Target: ATP-dependent protease peptidase subunit, from Alphaproteobacteria (possibly one domain of it): MKTVWMALGLVALCGSAAAQSACDWGNMRSEGSDENRELVVTNAVGDRSARLYWIDFDGKPVFYAEIPPNGRHVQQTLRRHVWIAENSYGYCDVIFTVENNVEIVIR
Starting nanobody, numbered sequentially along the chain: QVQLVESGGGLVQPGGSLRLSCAASRSISRATDVGWYRQAPGKERESVASHSFLRGTNYADSVKGRFTISRDNAKNTVYLQMNSLKPEDTAVYYCTTTDPPSGKRSWGQGTQVTVSS

Here is the predicted structure of the unmutated complex.
């Protein structure tokens, strides 16, 4: 029986972007942490994939997963780590820093 | 997931040298922590050398000055240069990587190093 771990505290939605462009995370970068977190990414877009990248300690993107149309991906990560998602056209879906266990829904 | 394959082990006389290689099946970045462990018969697996992006390079006291960990990220390969080998260095040597965002560790199958006269 799977108990307690189903309680995700937050759902973050990708906001509407005014312009379609690659992600711009500026000076953001992941910081060292030992606080485990779970990131769930749900791609609610039916006709294109989402590509998930970890922004490393130097601020450089590292590819981790391709999430198919209508797919769901569970990513183990750490508090204060930075992630981005771009669609198959290279346009930014989301940029965020992990604080709590979180579900991101890409629309 | 990353698959790791070690090579370069073998039989060598005391005082000799070997270079171990560890090929990774996927790209390793400079943020990927890498390391070498060894396990002698009847003993627990022990850390030999590690390189962490955040914490630098570390060696077990028993190998300092004799062993050197290195990496070639363009080739997705980690190395262990072993000099001045001693019979007590005889063990199976395992390559390991740790994924920074998840903390997930991957292990190779190991390569045998035997130091004997």
């Amino acid at each position: 029986m799977k108990t307690v771990w189903m309680a995700l505290g937050l759902v973050a939605l990708c906001g509407s972007a005014a312009a379609q462009s690659a992600c711009d995370w500026g000076n953001m970068r992941s910081e060292g942490s030992d606080e485990n977190r779970e990131l769930v990414v749900t791609n609610a877009v039916g006709d294109r994939s989402a590509r998930l990248y970890w922004i490393d300690f130097d601020g450089k993107p590292v590819f981790y997963a391709e999430i198919p149309p209508n797919g769901r991906h569970v990513q183990q990560t750490l508090r204060r780590h930075v992630w981005i998602a771009e669609n198959s056209y290279g346009y930014c879906d989301v940029i965020f820093t992990v604080e709590n266990n979180v579900e991101i829904v890409i629309r | 997931q990353v698959q790791l394959v070690e090579s370069g082990g073998g039989l060598v006389q005391p005082g000799g040298s070997l270079r171990l290689s560890c090929a990774a099946s996927r790209s390793i970045s400079r943020a990927t922590d890498v390391g070498w462990y060894r396990q002698a018969p009847g003993k627990e697996r022990e850390s030999v050398a590690s390189h962490s992006f955040l914490r630098g390079t570390n060696y077990a006291d028993s190998v300092k000055g004799r062993f050197t960990i290195s990496r070639d990220n363009a080739k997705n390969t980690v190395y262990l240069q072993m000099n001045s080998l001693k019979p007590e260095d005889t063990a199976v040597y395992y390559c390991t990587t740790t994924d920074p965002p998840s903390g997930k560790r991957s292990w190779g199958q190991g390569t045998q190093v035997t130091v004997s006269s």

No laboratory binding data enter into what follows; every structure and every effect is computed.

### Candidate 1: R30→S/S102→W

Problem: I'm tempted to drop R30→S/S102→W from the panel. Would that mean missing a better binder?

Solution: No, drop it; predicted binding declines, and the working design stays as it is. R30 sits in the binder's first loop (CDR1) and forms a salt bridge with the target's D58. S102, in the third loop (CDR3), rests against the target's Q76. The model doesn't settle on a placement for either new side chain. A likely factor is charge: serine is neutral and cannot replace arginine's salt bridge. The two edits came together, so their shares can't be separated.

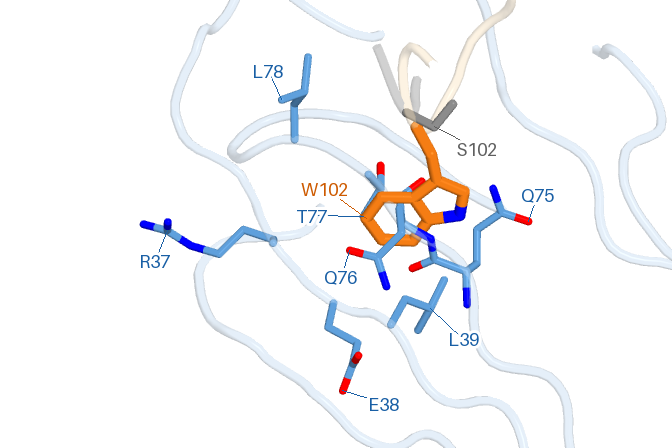
S102→W in close-up, laid onto the earlier design's pose, with the old side chain gray, the new one orange and target residues R37, E38, L39, Q75, Q76, T77 and L78 blue. In every panel, a dashed line is a polar contact in that particular model; the description keeps to bonds found in a majority of the models.

### Candidate 2: L54→N/D99→E

Problem: Would L54→N/D99→E tighten or loosen the grip on the target?

Solution: Loosen it, by prediction; the working design is kept. L54, in the second loop (CDR2), packs against the target's F57, while D99 in CDR3 packs on the target's Y64 and hydrogen-bonds to it. Neither replacement gets a dependable modelled position. Asparagine is polar where leucine was greasy, which probably suits an aromatic neighbor less well. Whether that edit or the one at D99 does the damage is open at this point.

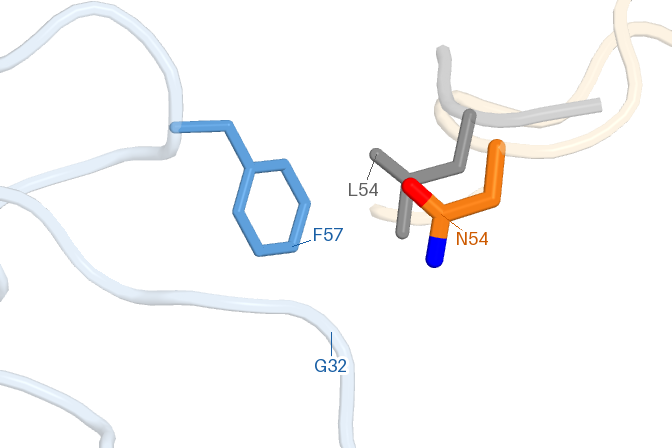
L54→N in close-up, laid onto the earlier design's pose, with target residues G32 and F57.

### Candidate 3: D99→E

Problem: Would you keep the D99→E variant or drop it?

Solution: Drop it; predicted binding suffers, and the working design is unchanged. This time the edit stands alone, so the loss belongs to it. D99 hydrogen-bonds to the target's Y64 and packs against it; for E99 the model offers no reliable contacts. Glutamate keeps the negative charge but is longer, so the inference is that length matters here as well as charge. The edit is also enough by itself to make a design worse, which leaves L54→N from the previous candidate unjudged.

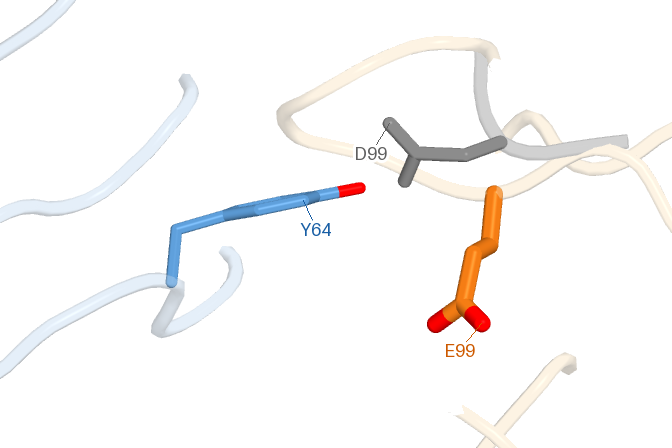
D99→E in close-up, laid onto the earlier design's pose, with target residue Y64.

### Candidate 4: F53→V/P101→N

Problem: What happens to binding in the F53→V/P101→N variant?

Solution: It probably goes down, according to the prediction, though with some doubt. The working design carries on. F53 in CDR2 packs on the target's F57 and D58. P101 in CDR3 packs on the target's W54, Y64 and W83, and its backbone pairs with the backbone of L78. The new side chains' contacts can't be read with confidence. Valine is smaller than phenylalanine and asparagine is more polar than proline, so both edits plausibly weaken nonpolar packing, but the pair can't be split.

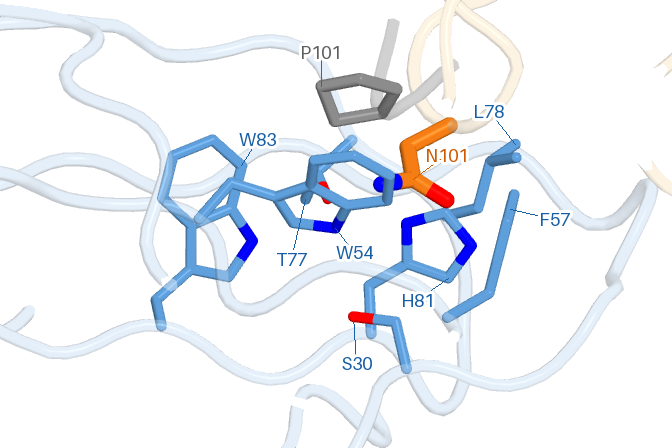
P101→N in close-up, laid onto the earlier design's pose, with target residues S30, W54, F57, T77, L78, H81 and W83.

### Candidate 5: S52→R/S102→T

Problem: What is the expected affinity change for the S52→R/S102→T variant?

Solution: Probably a decrease, so the working design remains. S52 in CDR2 has no steady contact with the target, while S102 packs on the target's Q76. The model is unsure where R52 and T102 end up. Both replacements are larger than serine, and the added bulk may be hard to accommodate. Nothing here shows which of the two matters more.

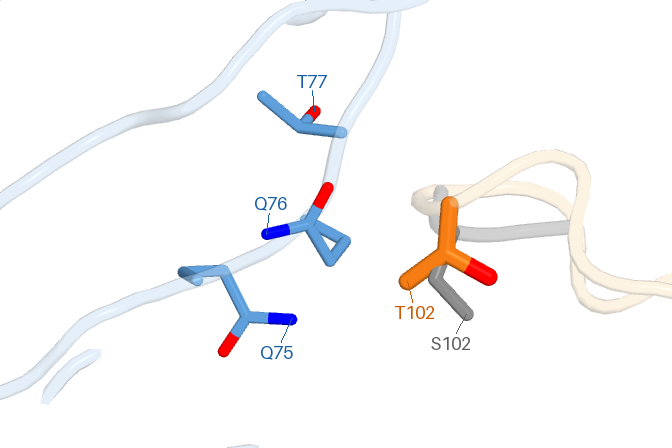
S102→T in close-up, with target residues Q75, Q76 and T77.

### Candidate 6: F53→W/P101→N

Problem: Which direction does the affinity for the target move with F53→W/P101→N?

Solution: Downward, by prediction, and the working design holds its place. F53 packs on the target's F57 and D58; P101 packs on W54, Y64 and W83 and pairs backbone to backbone with L78. Again, neither new residue has a trustworthy modelled position. Position 53 now carries a larger aromatic rather than a smaller aliphatic, yet the outcome is still a loss. P101→N is common to both pairs, and its polar side chain is a plausible culprit among those aromatic rings, though it has not been tried alone.

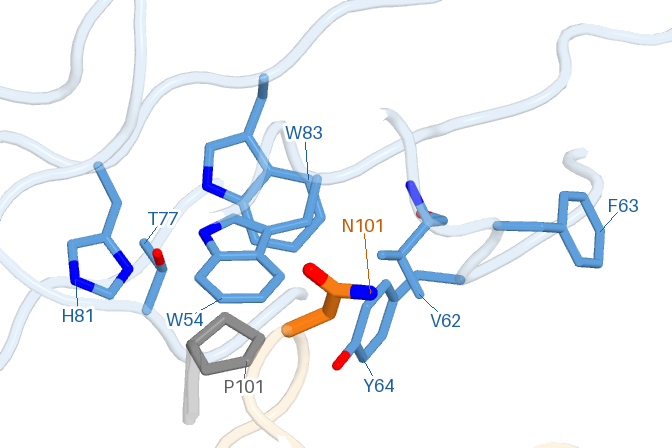
P101→N in close-up, laid onto the earlier design's pose, with target residues W54, V62, F63, Y64, T77, H81 and W83.

### Candidate 7: S29→G/P101→G

Problem: I'm tempted to drop S29→G/P101→G from the panel. Would that mean missing a better binder?

Solution: No, drop it; the predicted binding is worse and the working design stands. S29, in CDR1, only grazes the target's V62. P101 has far more to lose: its packing on W54, Y64 and W83, plus the backbone pairing with L78. No clear placement emerges for either glycine. Glycine has no side chain, so G101 cannot supply proline's packing surface, which is the likelier source of the loss, although the edits were made together.

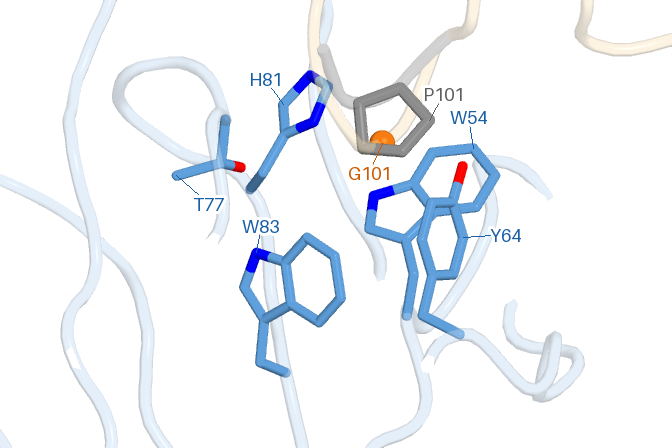
P101→G in close-up, with target residues W54, Y64, T77, H81 and W83.

### Candidate 8: S102→H

Problem: Would S102→H tighten or loosen the grip on the target?

Solution: Loosen it, the prediction says; the working design is retained. With only one edit, the loss can be assigned to it. S102 packs on the target's Q76, and the modelled contacts of H102 are too uncertain to use. Histidine is much bulkier than serine. Tryptophan and threonine, each tried here with a partner edit, are larger than serine too, so a preference for a small residue is a reasonable inference.

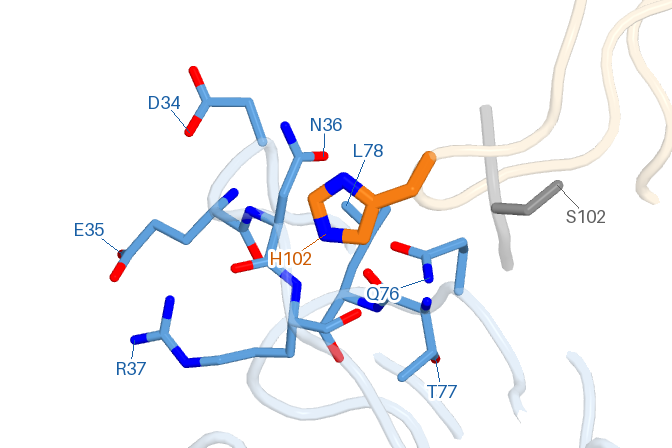
S102→H in close-up, laid onto the earlier design's pose, with target residues D34, E35, N36, R37, Q76, T77 and L78.

### Candidate 9: R30→K/A31→S

Problem: Would you keep the R30→K/A31→S variant or drop it?

Solution: Keep it; predicted binding improves by a large margin, and this becomes the working design. K30 preserves the salt bridge with the target's D58. A31 packed on the target's W54 and F57; S31 keeps both, adds D56, and hydrogen-bonds to the backbone of F57. Elsewhere, S29 gains a hydrogen bond to D56 and P101 gains packing on T77 but loses its backbone pairing with L78. Serine's hydroxyl, which alanine lacks, probably helps, but the pair is untested as singles.

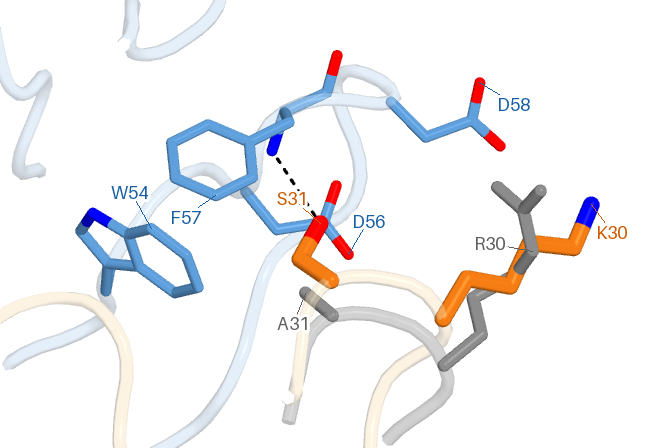
A31→S and R30→K in close-up, with target residues W54, D56, F57 and D58.

### Candidate 10: K30→R/L54→Y/K104→R

Problem: What happens to binding in the K30→R/L54→Y/K104→R variant?

Solution: It likely goes down, so the working design keeps K30, L54 and K104. R30 holds the salt bridge with the target's D58. Y54 still packs on F57, now also on E31 and G32, and hydrogen-bonds to the backbone of S30 and G32. Position 104, in CDR3, has no steady contact before or after. Meanwhile S29 loses its hydrogen bond to D56 and P101 its packing on T77. Those losses may outweigh Tyr's new contacts, but the model doesn't say so directly.

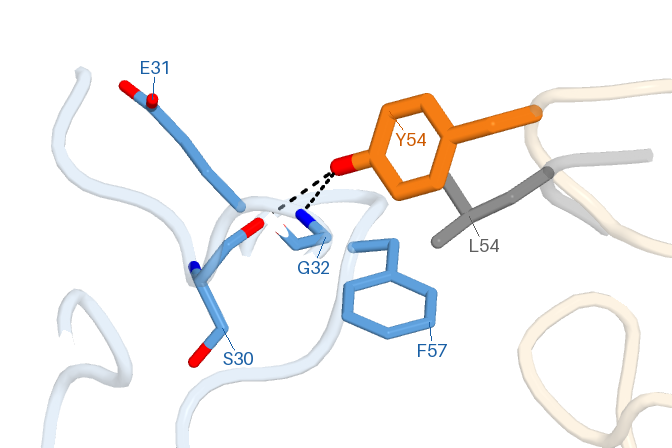
L54→Y in close-up, with target residues S30, E31, G32 and F57.

### Candidate 11: P100→M

Problem: What is the expected affinity change for the P100→M variant?

Solution: A large decrease, and the working design is unaltered. P100 in CDR3 packs on the target's W54 and F57. M100's contacts aren't modelled with any certainty. Methionine is nonpolar, as proline is, so polarity doesn't account for the drop, and the contacts don't explain it. What can be said is that this edit, made alone in this working design, is predicted to be costly.

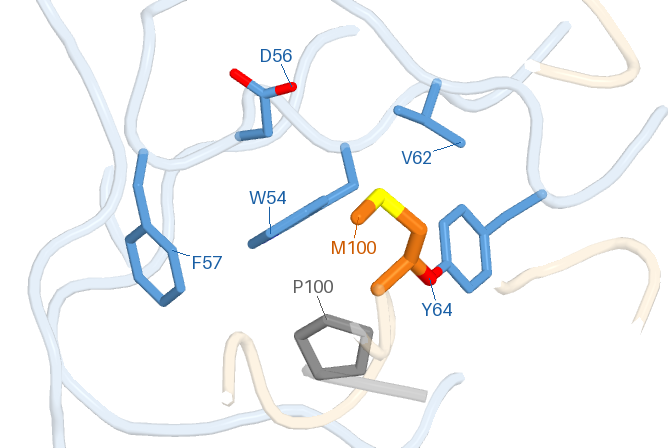
P100→M in close-up, with target residues W54, D56, F57, V62 and Y64.

### Candidate 12: S31→L/D99→F/P100→M

Problem: Which direction does the affinity for the target move with S31→L/D99→F/P100→M?

Solution: Sharply downward, by prediction; the working design goes on unchanged. S31 packs on the target's W54, D56 and F57 and hydrogen-bonds to the backbone of F57. D99 hydrogen-bonds to Y64, and P100 packs on W54 and F57. None of the three replacements is placed reliably. Leucine and phenylalanine have no side-chain group to hydrogen-bond with, so losing those two bonds probably contributes. P100→M is already costly alone here, so the other two can't be weighed.

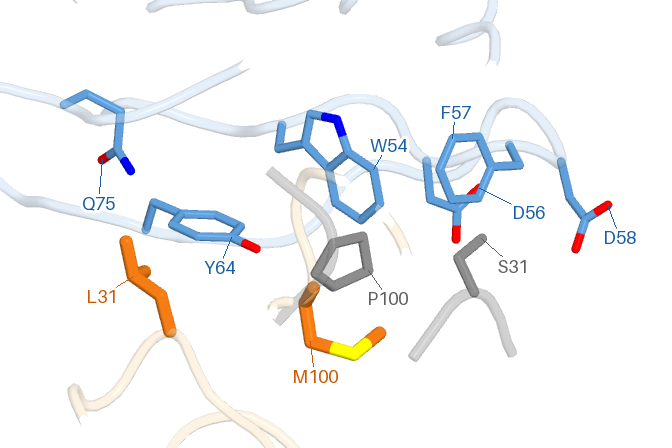
P100→M and S31→L in close-up, with target residues W54, D56, F57, D58, Y64 and Q75.

### Candidate 13: F53→L/L54→A/R55→Y

Problem: I'm tempted to drop F53→L/L54→A/R55→Y from the panel. Would that mean missing a better binder?

Solution: No, drop it; predicted binding falls a long way, and the working design remains. All three residues are in CDR2. F53 packs on the target's F57 and D58, L54 packs on F57, and R55 has no steady contact. The model can't fix the replacements in place. L53 lacks an aromatic ring and A54 is smaller than leucine, so a thinner nonpolar surface against F57 is a fair inference, with the blame still shared.

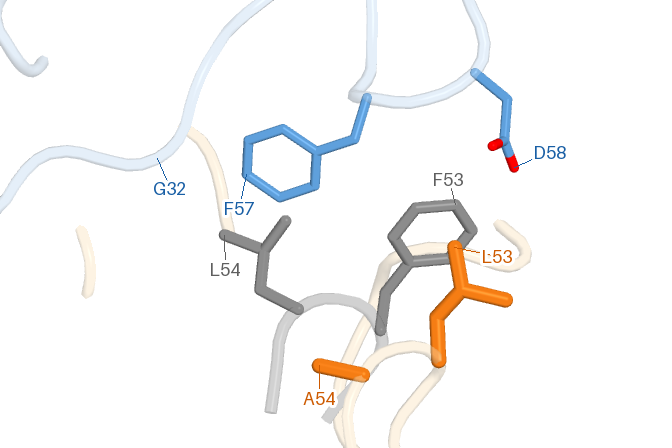
F53→L and L54→A in close-up, with target residues G32, F57 and D58.

### Candidate 14: S31→P/L54→F/R55→G

Problem: Would S31→P/L54→F/R55→G tighten or loosen the grip on the target?

Solution: Loosen it, and by a lot, in the prediction. The working design is left alone. S31 packs on the target's W54, D56 and F57 and hydrogen-bonds to the backbone of F57; L54 packs on F57; R55 makes no steady contact. Where the new residues settle is unclear. Proline's side chain cannot make serine's hydrogen bond, which may be part of the loss. F54 and G55 are not cleared or condemned by this result.

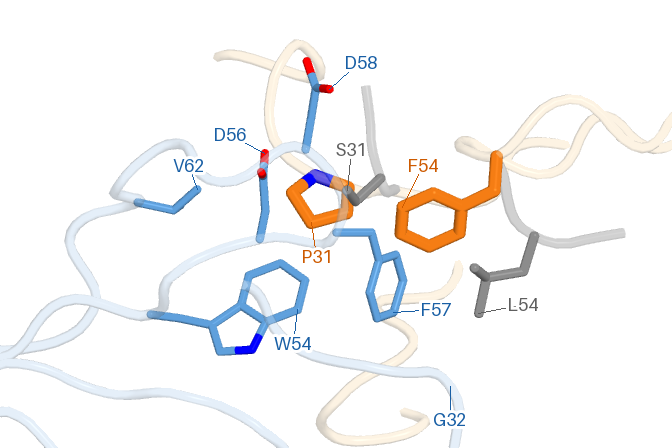
S31→P and L54→F in close-up, laid onto the earlier design's pose, with target residues G32, W54, D56, F57, D58 and V62.

### Candidate 15: S31→A/T32→I

Problem: Would you keep the S31→A/T32→I variant or drop it?

Solution: Drop it; predicted binding suffers badly, and S31 and T32 stay in the working design. S31 packs on the target's W54, D56 and F57 and bonds to the backbone of F57, while its CDR1 neighbor T32 has no steady contact. The modelled positions of A31 and I32 are not dependable. Alanine lacks the hydroxyl needed for the bond to F57, a likely contributor, but T32→I also swaps a polar residue for a greasy one.

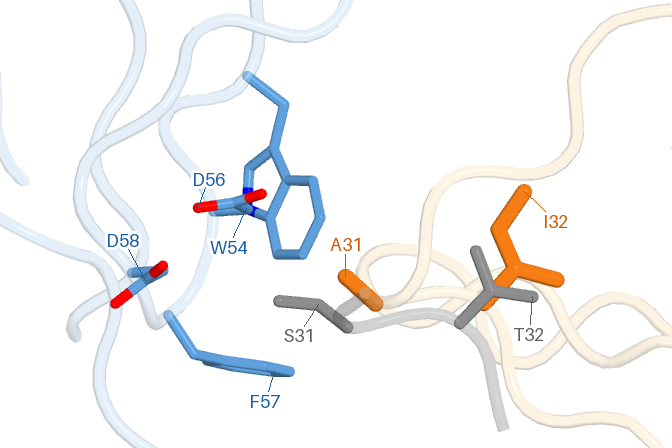
S31→A and T32→I in close-up, with target residues W54, D56, F57 and D58.

### Candidate 16: K30→R/S31→N

Problem: What happens to binding in the K30→R/S31→N variant?

Solution: It likely goes down, and far, so the working design is kept. R30 retains the salt bridge with the target's D58. N31 keeps S31's packing on W54, D56 and F57 and its bond to the backbone of F57, and adds a hydrogen bond to D56. P101's backbone gains bonds to T77 and the backbone of L78, but its packing on T77 goes, as does S29's bond to D56. With so much kept or gained, the contacts don't explain so large a drop.

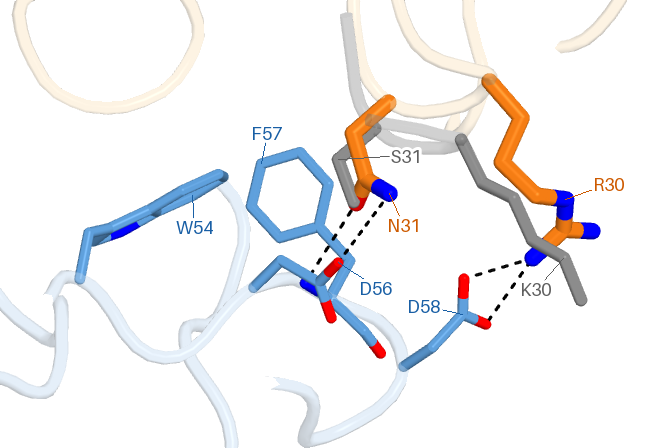
S31→N and K30→R in close-up, with target residues W54, D56, F57 and D58.

### Candidate 17: K30→R/L54→Y/P100→M

Problem: What is the expected affinity change for the K30→R/L54→Y/P100→M variant?

Solution: An increase; this is the new working design. The binder's pose shifts. R30 now bridges to both D56 and D58 of the target and packs on V62, despite sitting near the like-charged K60. Y54 packs on W54, D56, F57 and D58 and hydrogen-bonds to D56. M100 keeps P100's packing on W54 and F57. S31 swaps its contacts with D56 and F57's backbone for packing on V62 and Y64 and a bond to Y64, and S29 loses its bond to D56. The richer contacts of R30 and Y54 probably help, but the credit belongs to the set: P100→M alone was predicted to be costly in the previous pose.

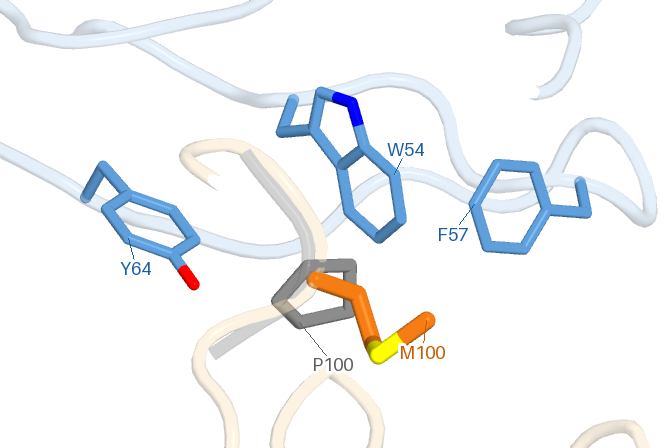
P100→M in close-up, with target residues W54, F57 and Y64.

### Candidate 18: S31→G

Problem: Which direction does the affinity for the target move with S31→G?

Solution: Upward, by prediction, and the edit joins the working design. It stands alone, so the gain is its own. S31 packs on the target's W54, V62 and Y64 and hydrogen-bonds to Y64; G31 makes only faint contact with those three. P101's backbone also loses a bond to H81. The contacts therefore don't explain the gain. Glycine is the smallest residue, and relief from crowding is possible, but that is a guess.

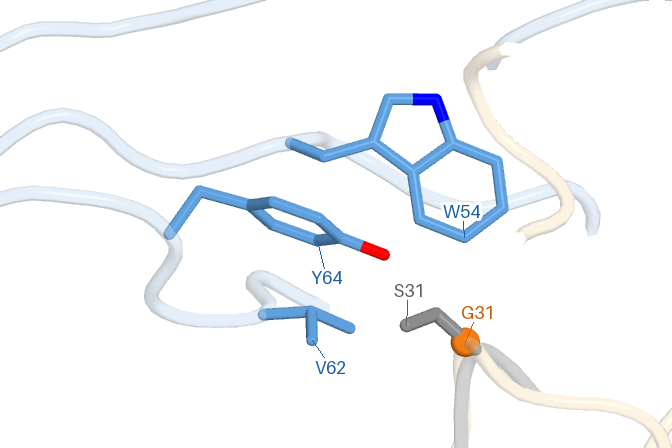
S31→G in close-up, with target residues W54, V62 and Y64.

### The final design

The last working design is the best overall, predicted to bind far better than the start. It differs from it by A31→G, L54→Y and P100→M; position 30 is arginine again.

Final nanobody: QVQLVESGGGLVQPGGSLRLSCAASRSISRGTDVGWYRQAPGKERESVASHSFYRGTNYADSVKGRFTISRDNAKNTVYLQMNSLKPEDTAVYYCTTTDMPSGKRSWGQGTQVTVSS

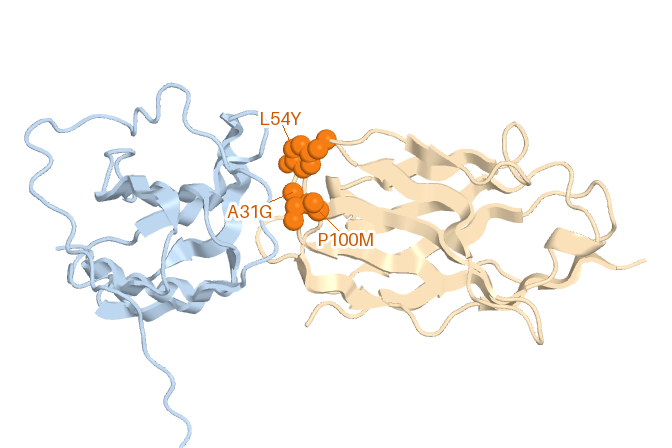
The whole final complex, with the target pale blue, the binder pale orange and the side chains that differ from the start shown as orange spheres.

### What this target wants from a binder

The predictions favor a binder that meets the target's acidic pair, D56 and D58, with positive charge and its aromatic residues with nonpolar or aromatic surface.

Position 30 wants a positive side chain: lysine and arginine both keep the salt bridge to D58, and the one neutral replacement came in a losing pair. Position 54 favors tyrosine in the final pose, where it reaches D56 as well as the aromatics, but tyrosine also appeared in a losing set, so it depends on its surroundings. The same caution applies to methionine at 100, predicted costly alone in one pose and part of a gain in another.

Position 99 favors aspartate for Y64; even glutamate is predicted to hurt. Position 101 is best left as proline, among W54, Y64 and W83, and position 53 as phenylalanine against F57, though their replacements were only tried in company. Position 102 favors a small serine beside Q76, with histidine alone predicted to be worse.

Position 31 depends on the pose: serine came in with an improved pair, and glycine is then favored once the binder has shifted. Leucine, proline, alanine and asparagine all came in losing sets, before that shift. The broader caution is to avoid judging an edit apart from the pose it sits in.